Target, the flagellar secretion chaperone FliS from Clostridia: MSVNARAYQQYRNSVVETASPGRLLLMLYNAAIRNLDAAHRAIEDQNTVQANDCLLKAQDILLELMSTLDMEYEIAKQLLSLYDYMYRQLIQANVKKDVELVDEVRGFLVELRDTWQEAIKRNVSTSTSNADKTQRVCVKG

Starting nanobody, numbered sequentially: QLQLVESGGGLVQAGGSMRLSCAASRNVVNWRVGWHRQAPGKQRELVAKIIIALQIYADSVKGRFTISRDNTKNTVYLQMNSLKVEDTAVYYCAAKNLRRNKDYWGQGTQVTVSS

Structure prediction before any mutation:
Amino acid sequence: MSVNARAYQQYRNSVVETASPGRLLLMLYNAAIRNLDAAHRAIEDQNTVQANDCLLKAQDILLELMSTLDMEYEIAKQLLSLYDYMYRQLIQANVKKDVELVDEVRGFLVELRDTWQEAIKRNVSTSTSNADKTQRVCVKG
Amino acid sequence: QLQLVESGGGLVQAGGSMRLSCAASRNVVNWRVGWHRQAPGKQRELVAKIIIALQIYADSVKGRFTISRDNTKNTVYLQMNSLKVEDTAVYYCAAKNLRRNKDYWGQGTQVTVSS
């Protein structure tokens, strides 16, 4: 966390000011996915400077996701394990410039985003209290 | 190429328990693996899935069903407790290679819960 504390704070402040808690989580997933798509293209174009930049941004987003988990909940422990795995895979992807590892992490992020997006839609259509339960599991607060 | 073979289905009384197994023909440790079900006249729905250590359940089965895996046998399990008549369906094992975005499905196994 301390390595990228300034970038984290700037990102967090912008996201909190503009969206609901459920929306904020989905924005983090989408931002990470966008950076991985850019990293994939940069690696194919042999633009190692941009590939490194994009992968480090995706890693920072994963650190943010890990830091926001409320470890009181069992699902947070399970999510931490998955986020840690993805973080380690991005380190290897950057070292090796390996698009298959980038695509693996992108696949996990898409699966997670779609999972939470469906849960948020159900909670909005039934009640706000259900949406709060979904938010508490994935994000601190 | 991946083959998925479900087993363990059958007839059970309401309130009973049943364990489904899904044997994969190769290692799926880094894949999303899960169970879906399709009741007569309804669309196929997610029951449970596992991604590394993350376990996700449909609201209708939380607290009653448990997904688990044994990577030494390339097998994923669904333990179903406190079964209800509305759990009657064909249960399908599904696995997704997230690196290549490729889905594989088993043939399905019938679970019938009698009142």

All structures and outcomes below were predicted computationally and have not been verified by measurement.

## Design 1: Q55R, R99K

The binder bearing Q55R and R99K was predicted to outperform the starting design and became the running best. In CDR2, Arg55 kept the backbone hydrogen bond to target Gln78. In CDR3, the shorter Lys99 retained a salt bridge to target Glu100, lost the one to Glu104, and lay against Asp103 and Glu104. Neither substitution could be credited alone.

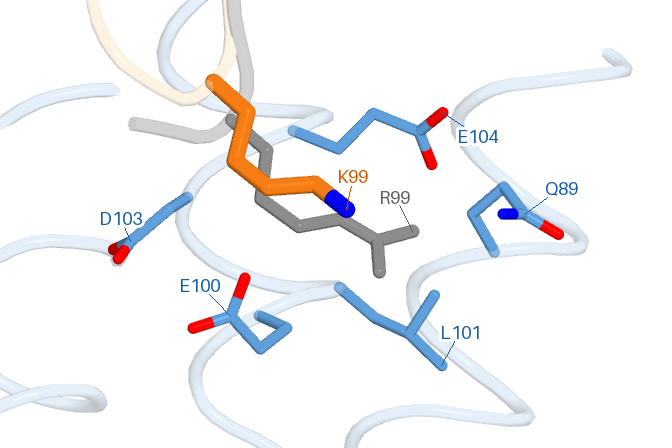
R99K near target Glu100, Asp103 and Glu104, with the old side chain gray, the new one orange and target residues blue. Here and below, any dashes link polar atoms that lie close in one sampled model; the text goes by what most predictions agree on, which may be fewer bonds.

## Design 2: K96R, K99R

With K96R and K99R, predicted affinity fell below that of the running best. Binder Arg96, like the lysine before it, only grazed target Glu111, while Arg99 regained the salt bridge to target Glu104 and left Asp103. Restoring that bridge was evidently not enough to help.

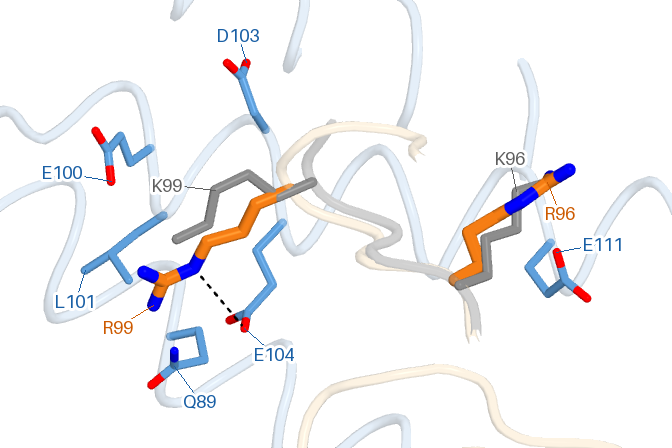
K99R and K96R with target Glu100, Asp103, Glu104 and Glu111.

## Design 3: I52V, L54V

I'd call I52V with L54V a predicted winner for binding, and both were carried forward. The pose shifted with these smaller CDR2 side chains. Val52 kept target Leu82 and Phe108 but lost Tyr85, and Val54 traded target Ile75 for Gln78 while keeping Leu79 and Leu82. Binder Asn30 also reached target Phe108, so the gain may have come from reseating the binder.

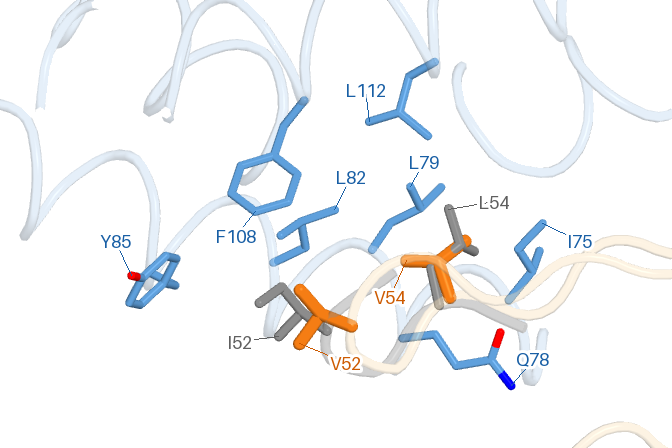
L54V and I52V among target Ile75, Gln78, Leu79, Leu82, Tyr85 and Phe108.

## Design 4: K96Y

The binder was altered by K96Y. Its modelled grip was thereby greatly loosened, and it could not be placed reliably. Lys96 in CDR3 had only brushed target Glu111, so direct contact did not explain the loss. Its charge or its effect on loop shape may have mattered.

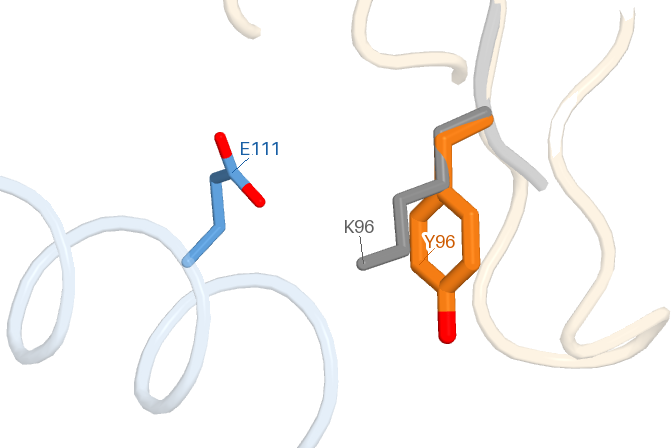
K96Y laid onto the earlier pose beside target Glu111.

## Design 5: I56F

There was reason to expect that I56F made binding stronger, and it joined the running best. Binder Ile56 had rested on target Thr115, whereas Phe56 also reached Ile75, Leu112 and Trp116. The larger aromatic side chain probably covered this hydrophobic patch more fully.

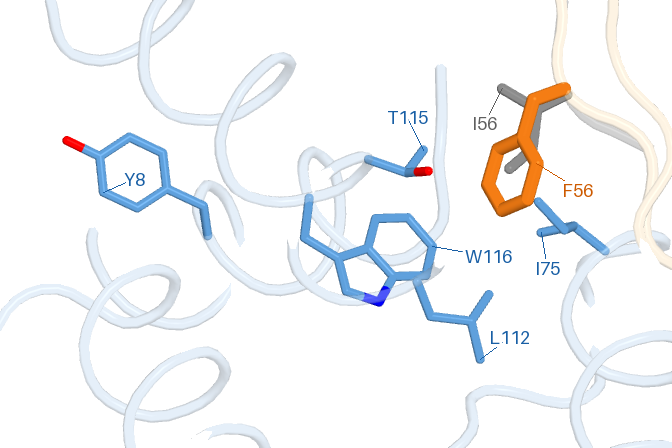
I56F with target Ile75, Leu112, Thr115 and Trp116.

## Design 6: V52I, F56L, L98K, K99E

The binder bearing V52I, F56L, L98K and K99E was predicted to underperform the running best by far. No dependable pose emerged. The set removed the Phe56 ring, put a charge where Leu98 had covered target Gly107 and Phe108, and reversed the charge facing target Glu100. Any of these could have hurt.

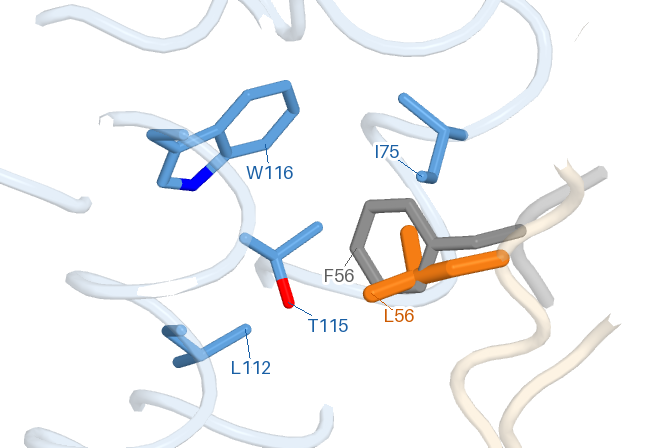
F56L with target Ile75, Leu112, Thr115 and Trp116.

## Design 7: K49D

As a result of K49D, much predicted affinity was lost, along with any trustworthy pose. Lys49 in CDR2 had formed a salt bridge with target Glu111 and a hydrogen bond to Thr115. Aspartate is shorter and negative, so it probably replaced attraction to Glu111 with repulsion.

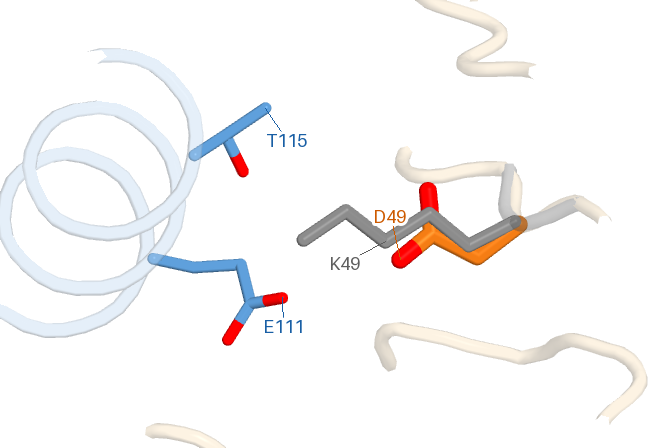
K49D overlaid on the earlier pose, near target Glu111 and Thr115.

## Design 8: R32Y, K99H

I'd call R32Y with K99H a heavy loser for predicted binding. The salt bridges from Arg32 in CDR1 to target Glu111 and from binder Lys99 to target Glu100 disappeared. In a different pose, Tyr32 hydrogen-bonded to target Glu64, and His99 to target Ser67 and Asp70. The lost positive charges had plausibly helped hold the binder at its original site.

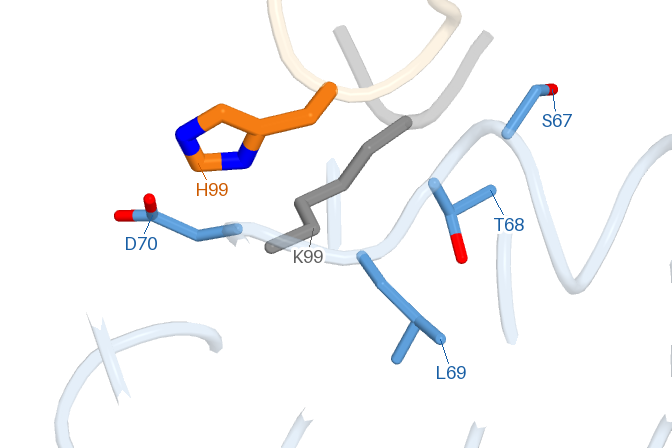
K99H near target Ser67, Thr68, Leu69 and Asp70, with the old binder laid onto the new pose.

## Design 9: K49Y, I51V, A53R, V54Y

CDR2 was altered by K49Y, I51V, A53R and V54Y. The computed grip was much looser, and the placement uncertain. Losing the Lys49 bridge to target Glu111 was a likely contributor, given design 7. Tyr54 might also have crowded target Ile75 and Leu79, but the effects could not be separated.

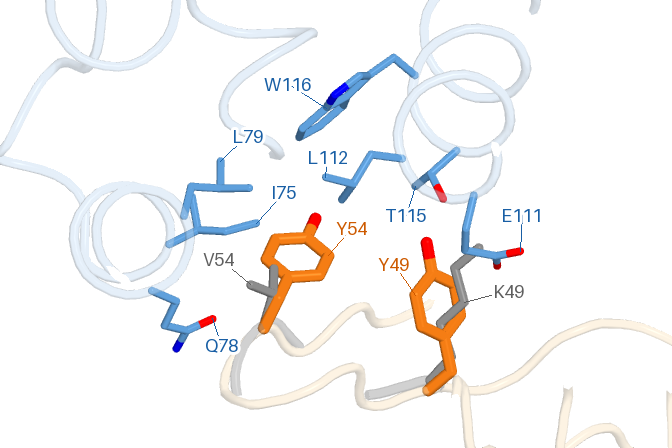
V54Y and K49Y superimposed on the earlier pose, with target Ile75, Leu79, Glu111 and Thr115.

## Design 10: V54L, K99A

V54L with K99A was expected to make binding far weaker than in the running best. Leu54 touched the same target residues as valine had, while Ala99 stayed near target Asp103 and Glu104 but lost the Glu100 salt bridge. Binder Asn30 exchanged contact with target Phe108 for a hydrogen bond to Tyr85. The missing charge seemed the likeliest cause.

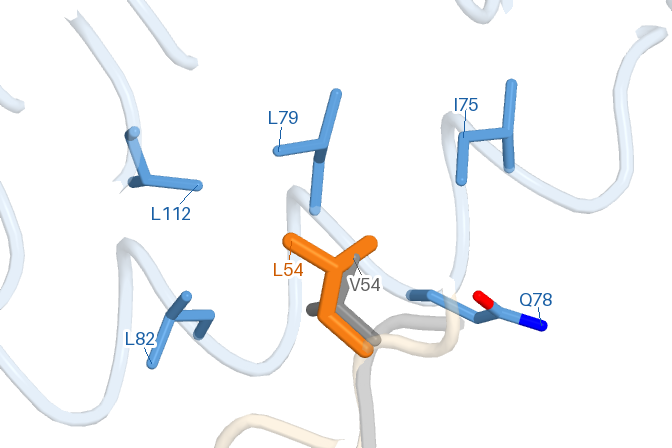
V54L among target Ile75, Gln78, Leu79 and Leu82.

## Design 11: V52R, A53G, R55Y, F56I

The binder bearing V52R, A53G, R55Y and F56I outperformed the running best in the predictions and replaced it. Arg52 added target Tyr85 to its contacts with Leu82 and Phe108, presumably through its longer reach. Gly53, like alanine, scarcely met target Gln78, whereas Tyr55 now leaned on that residue and kept the backbone hydrogen bond.

Ile56 retained target Thr115 and Trp116 but gave up Ile75 and Leu112. Elsewhere, binder Lys96 gained a salt bridge to target Glu111, and binder Asn30 left target Phe108. Since Phe56 had helped on its own, the other changes may have outweighed its removal.

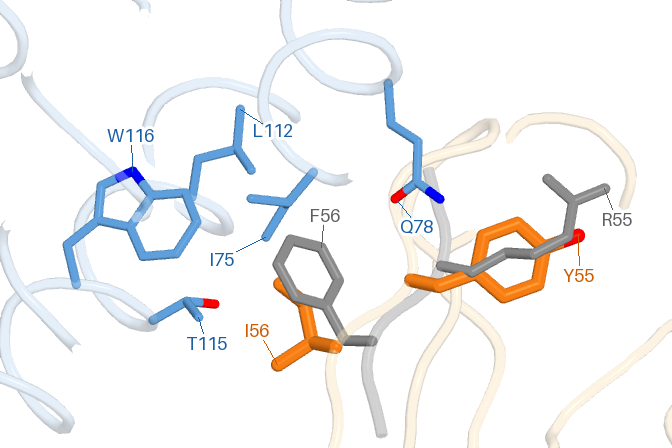
F56I and R55Y with target Ile75, Gln78, Leu112, Thr115 and Trp116.

## Design 12: V54L, Y55R

As a result of V54L and Y55R, predicted affinity was about unchanged, and the running best stood. Leu54 kept valine's partners, and Arg55 held only the backbone hydrogen bond to target Gln78. Binder Lys96 lost its salt bridge, perhaps offset by binder Asn30 reaching target Tyr85 and Phe108. That Leu54 was tolerated here pointed further toward K99A as the problem in design 10.

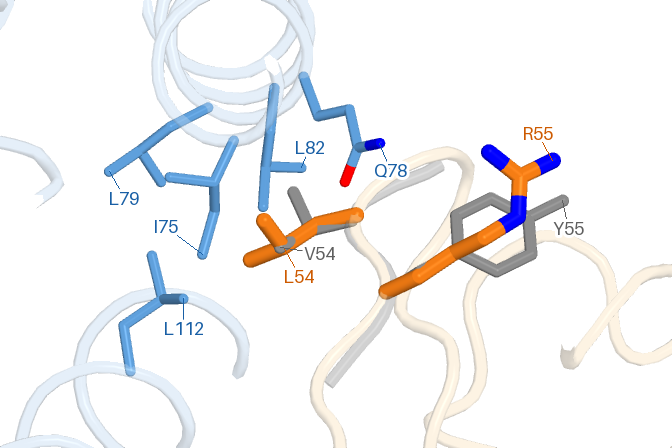
V54L and Y55R beside target Ile75, Gln78, Leu79 and Leu82.

## Design 13: L98Y, R100K

I'd call L98Y with R100K a loser by a wide margin for modelled binding. Tyr98 kept leucine's contacts, reached target Glu104 and hydrogen-bonded to Glu111, while binder Lys100 preserved the salt bridge to target Glu100. However, binder Lys96 lost its bridge to Glu111, and binder Lys49 and Tyr55 no longer pressed against target Thr115 and Gln78, respectively. The bulkier ring may have gained local contacts at the expense of the wider fit, though it was not tested alone.

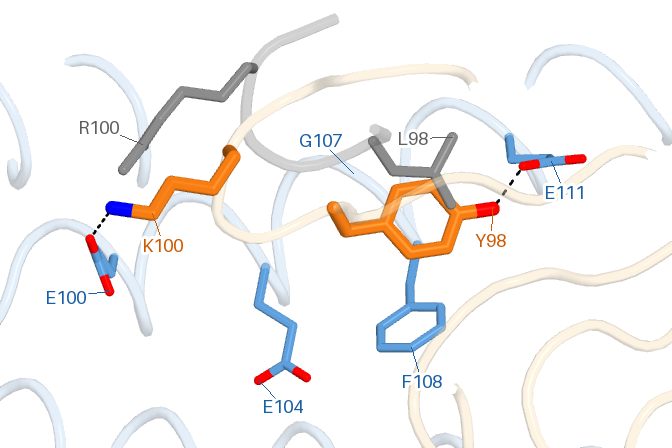
L98Y and R100K with target Glu100, Glu104, Gly107, Phe108 and Glu111.

## Design 14: Y55R, I56T, L98W, K99L

The binder was altered by Y55R, I56T, L98W and K99L. Its predicted grip slackened sharply, leaving no credible pose. Leu99 could not supply the charge that had paired with target Glu100, and Trp98 may have been too large for the surface over target Gly107. Thr56 also offered less hydrophobic surface where isoleucine had met target Trp116.

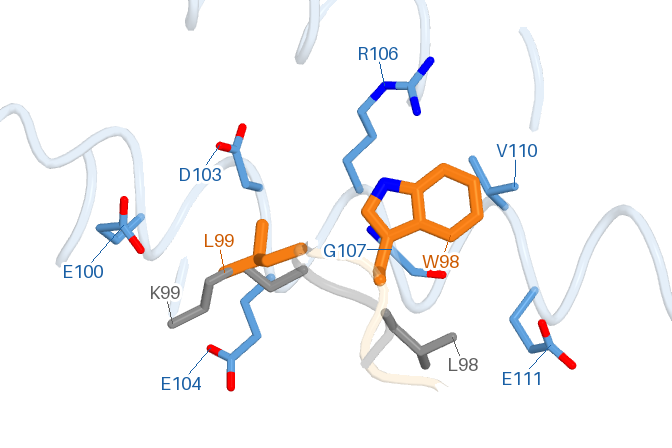
L98W and K99L laid onto the earlier pose, near target Glu100, Asp103, Glu104, Gly107 and Glu111.

## Design 15: G53P, V54L, I56L, K99A

There was reason to expect far weaker binding from G53P, V54L, I56L and K99A. In a shifted pose, Pro53 settled against target Gln78 and Leu82, Leu54 left those residues and reached target Trp116, and Leu56 swapped Trp116 for target Gln135. Binder Arg52 lost target Leu82 and Tyr85, and Ala99 again lacked the bridge to target Glu100. Both the rearranged CDR2 contacts and the lost charge could have contributed.

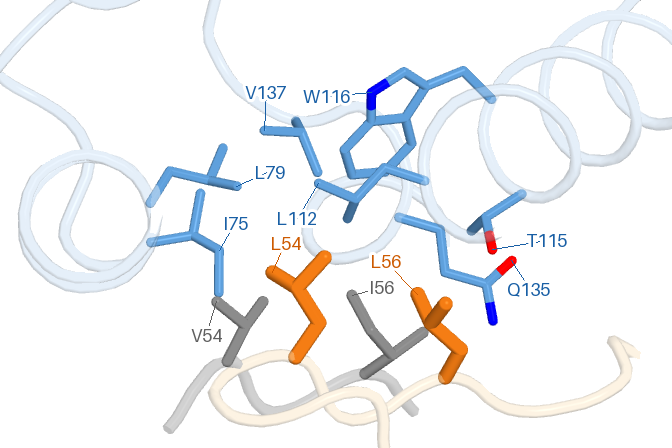
V54L and I56L with target Ile75, Leu79, Thr115, Trp116 and Gln135.

## Overall best

Design 11 was the best overall, with a confidently modelled interface and far better predicted binding than the start. Its net substitutions were I52R, A53G, L54V, Q55Y and R99K.

Final sequence: QLQLVESGGGLVQAGGSMRLSCAASRNVVNWRVGWHRQAPGKQRELVAKIIRGVYIYADSVKGRFTISRDNTKNTVYLQMNSLKVEDTAVYYCAAKNLKRNKDYWGQGTQVTVSS

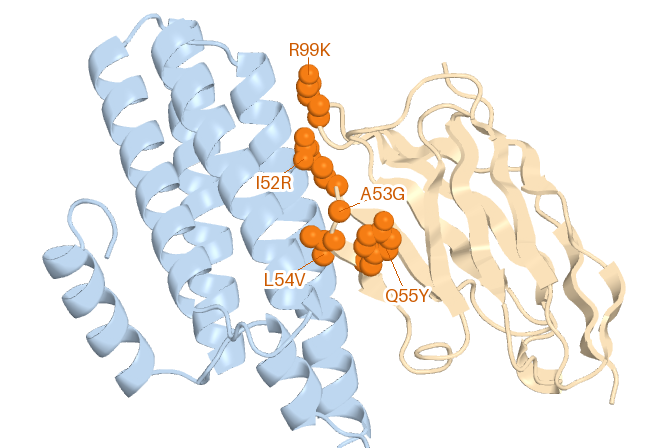
The whole final complex, with the target pale blue, the binder pale orange and side chains that differ from the start as orange spheres.

## What the predictions favored

The predictions favored positive side chains facing the acidic residues of FliS: binder Arg32, Lys49 and Lys96 around target Glu111, and binder Lys99 and Arg100 at target Glu100. Single substitutions supported Lys49 and Lys96 most directly. Every design that replaced Lys99 also fared worse, though each carried other changes.

Alongside these charges, the favored binder covered the helical surface around target Leu79, Leu82, Phe108 and Trp116 with hydrophobic Ile51, Val54, Ile56 and Leu98 and the long side chain of Arg52. Phenylalanine at binder position 56 helped when introduced alone. Position 55 held target Gln78 through a backbone hydrogen bond with glutamine, arginine or tyrosine, and tyrosine added packing.

The changes to avoid were removing or reversing the positive charges and, less certainly, putting a charged or bulky aromatic residue at binder position 98. An added salt bridge or hydrogen bond did not ensure better predicted binding when other contacts were lost.